A lone tyrosine was the only aromatic residue at this site on the flavin reductase of Actinoplanes, a mostly helical surface of aliphatic side chains interspersed with arginines and acidic residues.

Target sequence: MTVCQAAGLAHQPNPCTYDCRGCGEPWPCGRARAYLLATNDRVSLLLRMAIELEEASLVLTGEDLYQRFVLWAREGSPTG

The starting design was a 91-residue minibinder that faced the site with its first and third helices: SLKMRLRGQLRRLRQLLEIIKRRAKALADQDPKAAAKIIKKIEKRLRDINGVLATDASDKTTRKHIKASEDVVDEIMDFMQRAEAILRALQ

Backbone model:
């Protein structure tokens, strides 16, 4: 067990795998997405997800990172 | 206060835009023309934001620059979508 697996029940990413520390699903999981949408304005959310995408790209391969990290936030955020 | 909240929002946007600029440079090999265009837009926003924050700008002026920064974010996301698609196609 790595230090990256020592997580509480918070829905934050494991920095080594980007699996959710709270539920084990790929982060951002459903609960993380709901929290992020509820607590961030659109611009802040989109920029933060782009940054997470870039951090995740250091450890994730073989998947559509834009779809996973950004698209849900563009589609789920109110435009105005 | 409203002034303090607006200036705080603009500082947060500046910080996020600086990070995104560095990442656009890292993606530049995938589409150099698009990267250069996005970087120029980000640099213009950063210059304008720094000008506002260096002065005691009015709330109206500060809101105008927050709005202008919001307008460029969709262009940044479109660039990132295309750059990721190109990277994926090469792998």
């Amino acid at each position: 067990m790595t230090v990256c697996q020592a997580a509480g029940l918070a829905h934050q990413p494991n920095p080594c795998t980007y699996d959710c520390r709270g539920c084990g699903e790929p982060w951002p999981c459903g609960r993380a997405r709901a929290y992020l949408l509820a607590t961030n304005d659109r611009v802040s959310l989109l920029l933060r997800m782009a940054i997470e995408l870039e951090e995740a790209s250091l450890v994730l391969t073989g998947e559509d990172l834009y779809q996973r990290f950004v698209l849900w936030a563009r589609e789920g955020s109110p435009t105005g | 206060s409203l002034k303090m909240r607006l200036r705080g929002q603009l500082r947060r946007l500046r910080q996020l835009l600086e990070i995104i600029k560095r990442r656009a440079k890292a993606l530049a090999d995938q589409d150099p023309k698009a990267a250069a265009k996005i970087i120029k837009k980000i640099e213009k926003r950063l210059r304008d934001i720094n000008g506002v924050l260096a002065t005691d700008a009015s709330d109206k002026t500060t809101r105008k620059h927050i709005k202008a920064s919001e307008d460029v974010v969709d262009e940044i996301m479109d660039f990132m979508q295309r750059a990721e698609a190109i990277l994926r196609a090469l792998q």

All structures and binding changes were computed predictions, and none was measured in a laboratory. Each mutant was made from the current lead, the best binder so far, and compared with it.

## Mutant 1: L16K and M77R

Two hydrophobic binder residues became basic. L16, in helix 1, had rested against target S44 and L47, and M77, in helix 3, against target L46, A50, V70 and R74. Predicted binding fell sharply, and the starting design was kept. The mutant could not be placed reliably on the target. Burying charge against nonpolar side chains was probably costly, though neither substitution could be blamed alone.

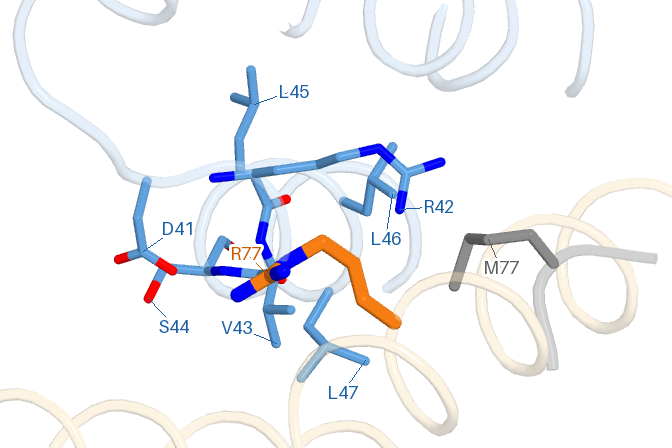
M77R is overlaid on the earlier pose near target D41 to L47, with the old side chain gray, the new one orange and the target blue. Throughout, dashed lines are the polar contacts of just the one model drawn; the description keeps to bonds found in a majority of the models.

## Mutant 2: M77G

The same methionine became glycine, removing the side chain that had met target L46, A50, V70 and R74. Predicted binding improved, making this the current lead. G77 only grazed target Y66 and R74, but the binder shifted: its Q9 reached target V43, while its R12 left the like-charged target R48, hydrogen-bonded to S44 and lay against L47. Removing bulk apparently allowed a better overall fit, despite some lost packing by binder I20 and R23.

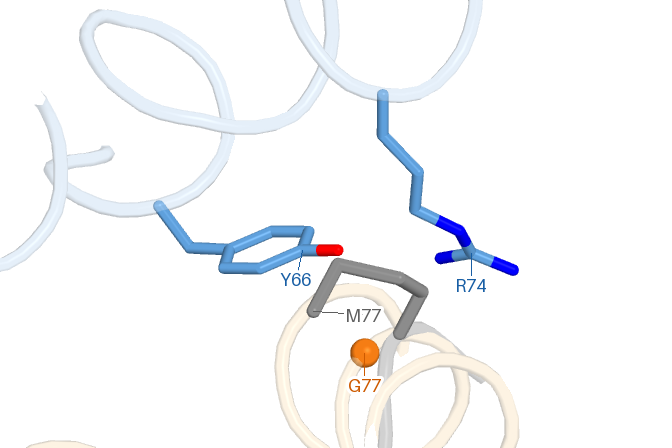
M77G is shown beside target Y66 and R74, with the old binder overlaid on the new pose.

## Mutant 3: I19Y

Tyrosine replaced I19 of binder helix 1, which had nestled against target A50, I51 and E54. A large reduction in predicted binding followed. No dependable bound arrangement emerged, suggesting that the ring and its hydroxyl did not fit the space isoleucine had filled.

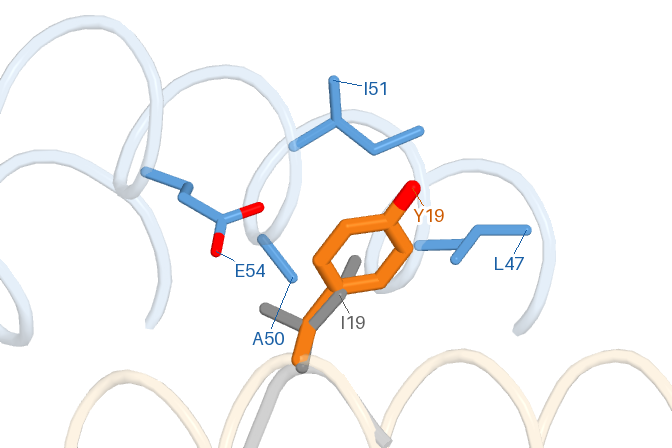
I19Y is shown with target L47, A50, I51 and E54.

## Mutant 4: R22I and E84L

Two charged binder residues became aliphatic. R22, in helix 1, had formed a salt bridge with target E54. E84, in helix 3, had touched target D64, L65 and Y66 and hydrogen-bonded to the backbone of L65, Y66 and Q67. Predicted binding was greatly reduced. I22 made no lasting contact and L84 retained only target D64, although binder R23 took over the salt bridge. The lost polar interactions were the likely cause, with each substitution's share unresolved.

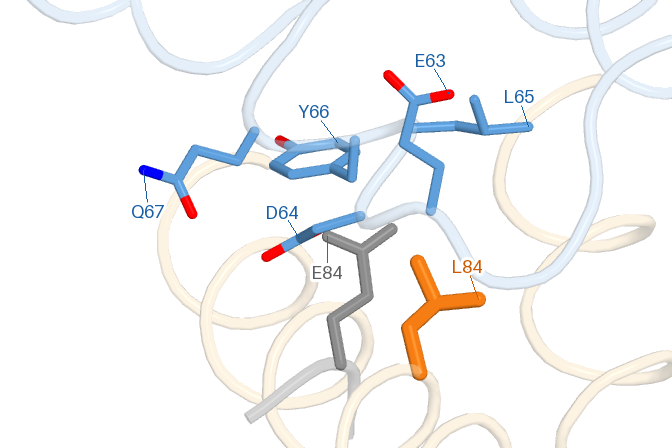
E84L is shown beside target E63 to Q67.

## Mutant 5: L87R and R88V

Near the end of binder helix 3, L87, which had no consistent target contact, became arginine, and R88, which had formed a salt bridge with target D64, became valine. The pair improved predicted binding and joined M77G in the current lead. R87 hydrogen-bonded to the backbone of target E63, while V88 lay against E63 and D64. This hold on the acidic loop seemingly outweighed the lost interactions, though the credit belonged to the pair.

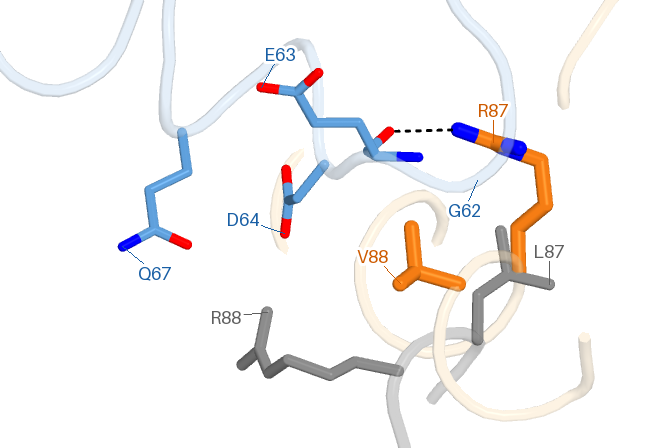
L87R and R88V are shown with target G62, E63, D64 and Q67.

## Mutant 6: E84Q

Binder E84 was exchanged for its neutral amide counterpart. It had touched target Y66 and the like-charged D64 while hydrogen-bonding to the L65 backbone. Predicted binding dropped steeply. Q84 touched only target D64, and binder V88 and Q91 each lost a contact with the loop. Target L65 began a helix, where exposed backbone NH groups typically favor a carboxylate, so the charge may have been worth more than any repulsion it caused.

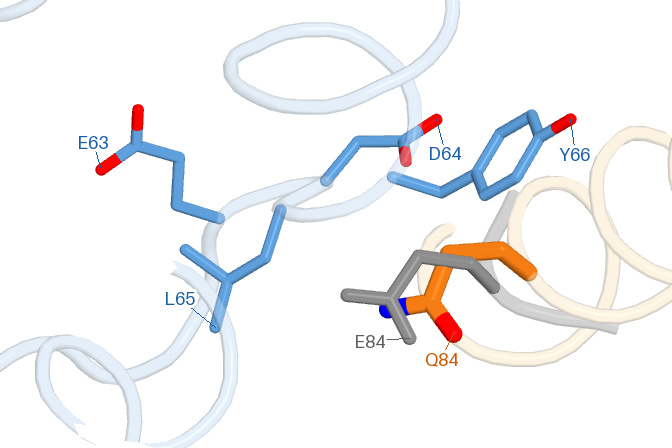
E84Q is shown with target E63, D64, L65 and Y66.

## Mutant 7: Q15N

Q15 of binder helix 1, which leaned on target L47, was shortened to asparagine. Predicted binding was essentially unchanged, and the substitution was not carried forward. N15 still reached the leucine, so the extra methylene seemed dispensable.

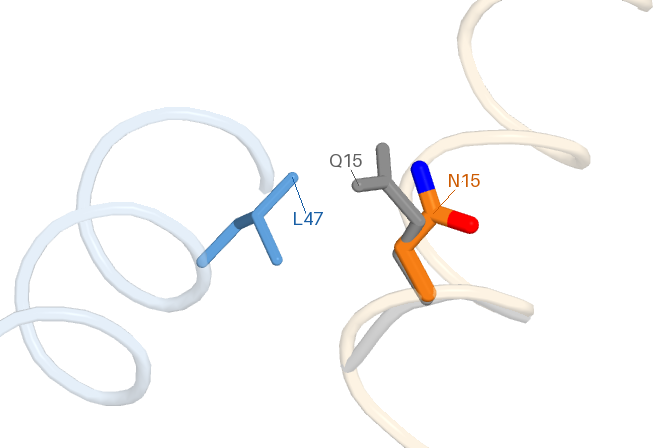
Q15N is shown next to target L47.

## Mutant 8: D78N

Asparagine replaced D78 of binder helix 3, a salt-bridge partner of target R74. Predicted binding held about level, and the current lead stayed. N78 hydrogen-bonded to the same arginine, while binder Q91 lost its bond to target G62. A neutral polar partner was apparently enough for this arginine.

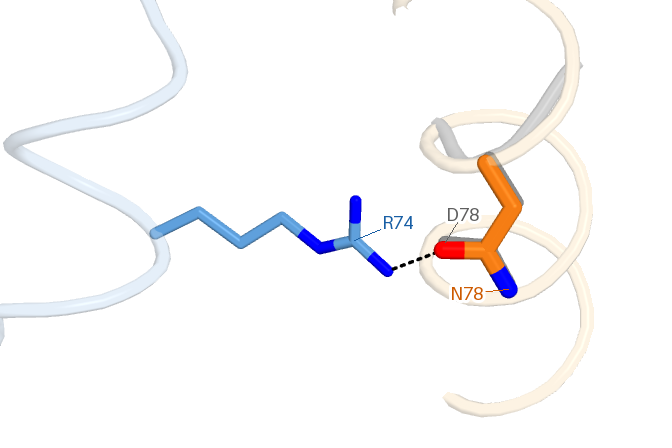
D78N is shown next to target R74.

## Mutant 9: Q9K and Q15E

Two glutamines in binder helix 1 acquired charges. Q9 had touched target V43, and Q15 target L47. There was little difference in predicted binding, and neither substitution was kept. Both new residues preserved those contacts, plausibly packing through their methylene groups while their charged tips remained in water.

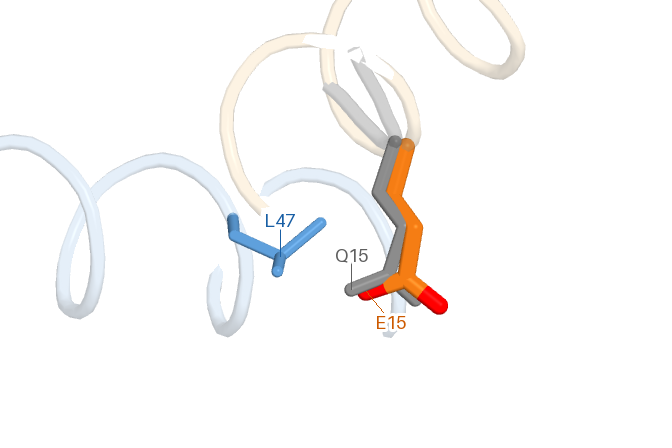
Q15E is shown beside target L47.

## Mutant 10: E84F

Phenylalanine took the place of binder E84, which had contacted target D64 and Y66 and bonded to the L65 backbone. The mutant's predicted binding was much reduced. The ring lay against all three target residues but could not form the hydrogen bond, suggesting that nonpolar contact was a poor replacement for it.

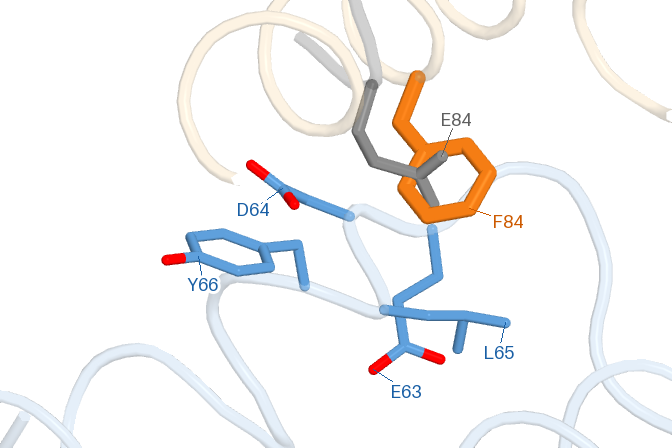
E84F is shown with target E63 to Y66.

## Mutant 11: R22K and R23P

Adjacent arginines in binder helix 1 became lysine and proline. R22 had paired with target E54, and R23 had rested on target L53. Predicted binding declined severely. K22 scarcely reached target E54, and P23 now touched that residue instead of L53. The lost salt bridge, proline's tendency to disrupt helices, or both could have been responsible.

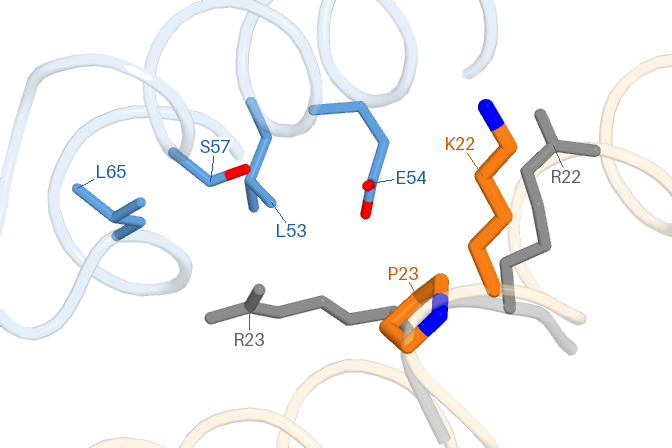
R22K and R23P are shown with target L53, E54, S57 and L65.

## Mutant 12: L16I

Binder L16, seated against target L46 and L47, became its isomer isoleucine. This reduced predicted binding. I16 touched the same two leucines, so the local contacts did not explain the loss. Farther away, binder E84 lost its hold on target L65 and Y66, hinting that branching nearer the backbone had altered how the binder sat.

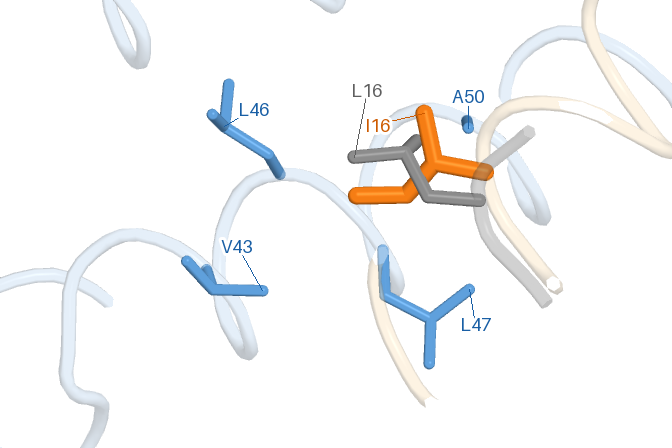
L16I is shown among target V43, L46, L47 and A50.

## Mutant 13: L16E and Q91G

Glutamate replaced binder L16, the partner of target L46 and L47, and glycine replaced the binder's terminal Q91, which had hydrogen-bonded to the backbone of target G62. Predicted binding suffered heavily, and the binder's position became uncertain. As with L16K, a charge facing nonpolar side chains was a likely cause, but again a second substitution prevented firm attribution.

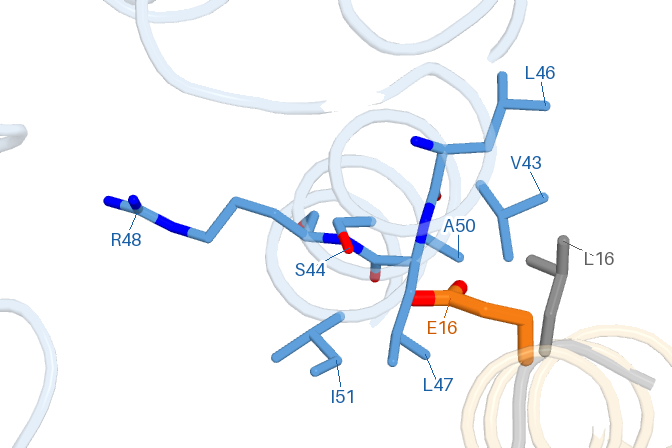
L16E is overlaid on the earlier pose near target V43, L46, L47 and I51.

## Mutant 14: E84M

Flexible, nonpolar methionine was substituted for binder E84, beside target D64, Y66 and the L65 backbone. The result was weaker predicted binding. M84 kept only the contact with target D64, and its thioether was presumably too poor an acceptor to sustain the backbone hydrogen bond.

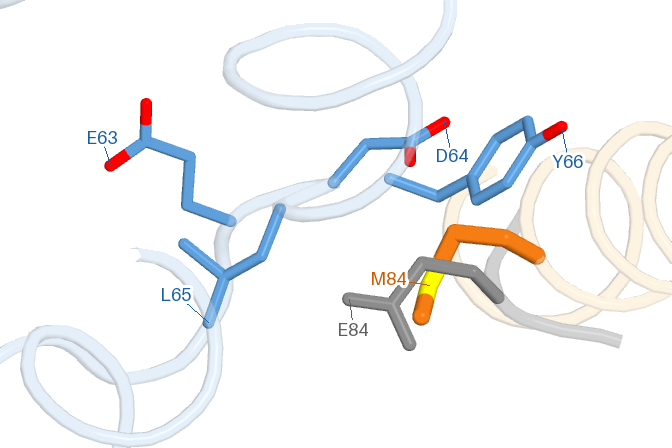
E84M is shown beside target E63 to Y66.

## Mutant 15: E84N

Binder E84, with its contacts to target D64, L65 and Y66, was next changed to asparagine. Predicted binding was reduced. N84 touched only target Y66, and binder Q9 parted from target V43. The shorter, neutral side chain probably lacked both the reach and the charge to engage the backbone.

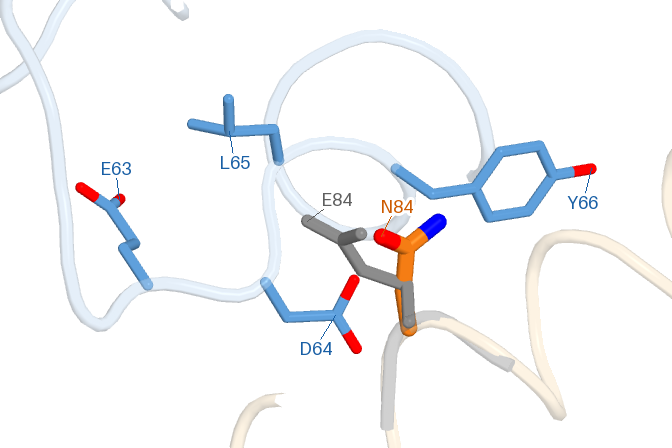
E84N is shown with target E63, D64, L65 and Y66.

## Mutant 16: R87Q

Glutamine replaced binder R87, which had hydrogen-bonded to the backbone of target E63. Predicted binding weakened. Q87 found no stable partner, and binder Q91 touched target G62 without bonding to it. Arginine's length and hydrogen-bond donors therefore appeared to help secure the binder's end against the loop.

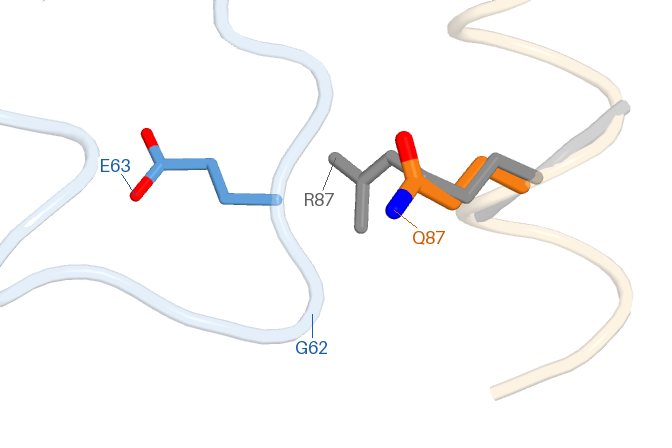
R87Q is shown with target G62 and E63.

## Mutant 17: Q15N and R87Q

Two earlier substitutions were combined, at binder Q15, which touched target L47, and binder R87, which bonded to the target E63 backbone. Together they reduced predicted binding. N15 kept its contact, but Q87 disengaged, and binder E84 and Q91 lost their bonds to the target backbone. The single mutants pointed to R87Q as the likely cause.

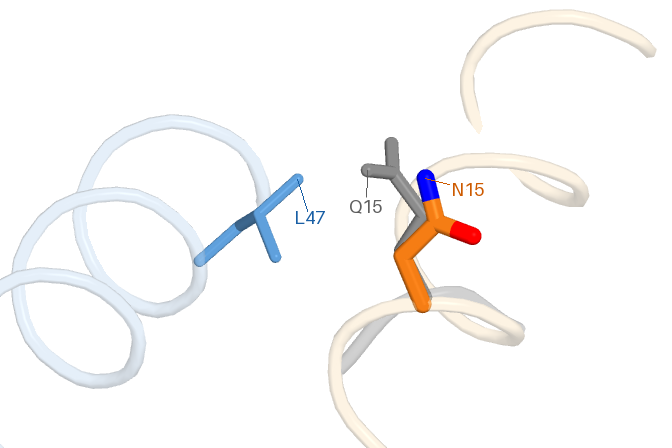
Q15N is shown with target L47.

## The final design

The best design overall was mutant 5, carrying M77G, L87R and R88V. Its predicted binding was greatly improved over the start, and its interface was modelled with confidence.

Final sequence: SLKMRLRGQLRRLRQLLEIIKRRAKALADQDPKAAAKIIKKIEKRLRDINGVLATDASDKTTRKHIKASEDVVDEIGDFMQRAEAIRVALQ

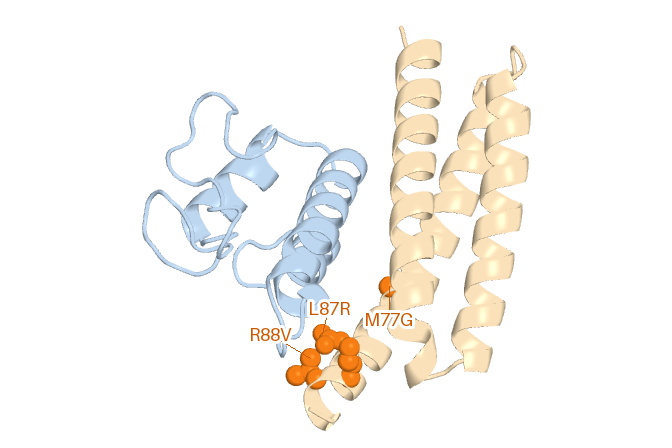
The whole final complex is shown with the target pale blue, the binder pale orange and the side chains that differ from the start as orange spheres.

## What the target favored

Along binder helix 1, the predictions favored aliphatic side chains of a particular shape: L16 against target L46 and L47, and I19 against target A50 and I51. Arginines flanked them, with binder R12 engaging target D41 and S44, and binder R22 pairing with target E54. Positions 9 and 15 tolerated the polar and charged alternatives tried.

Along helix 3, the predictions favored glycine over methionine at 77, in a pose that set binder M80 and Q81 against the target's Y66. Binder D74 and D78 paired with target R42 and R74, respectively, although asparagine served about as well at 78. Glutamate at 84 outperformed every replacement, apparently because it bonded to the target backbone at L65. Arginine at 87, accompanied by V88 and Q91, held the target loop from G62 to D64.

The predictions argued against isoleucine at 16, tyrosine at 19, glutamine at 87 and removal of the carboxylate at 84, even beside an acidic target residue. Charges at 16 or 77 and proline at 23 also looked unfavorable, though that evidence came only from double mutants.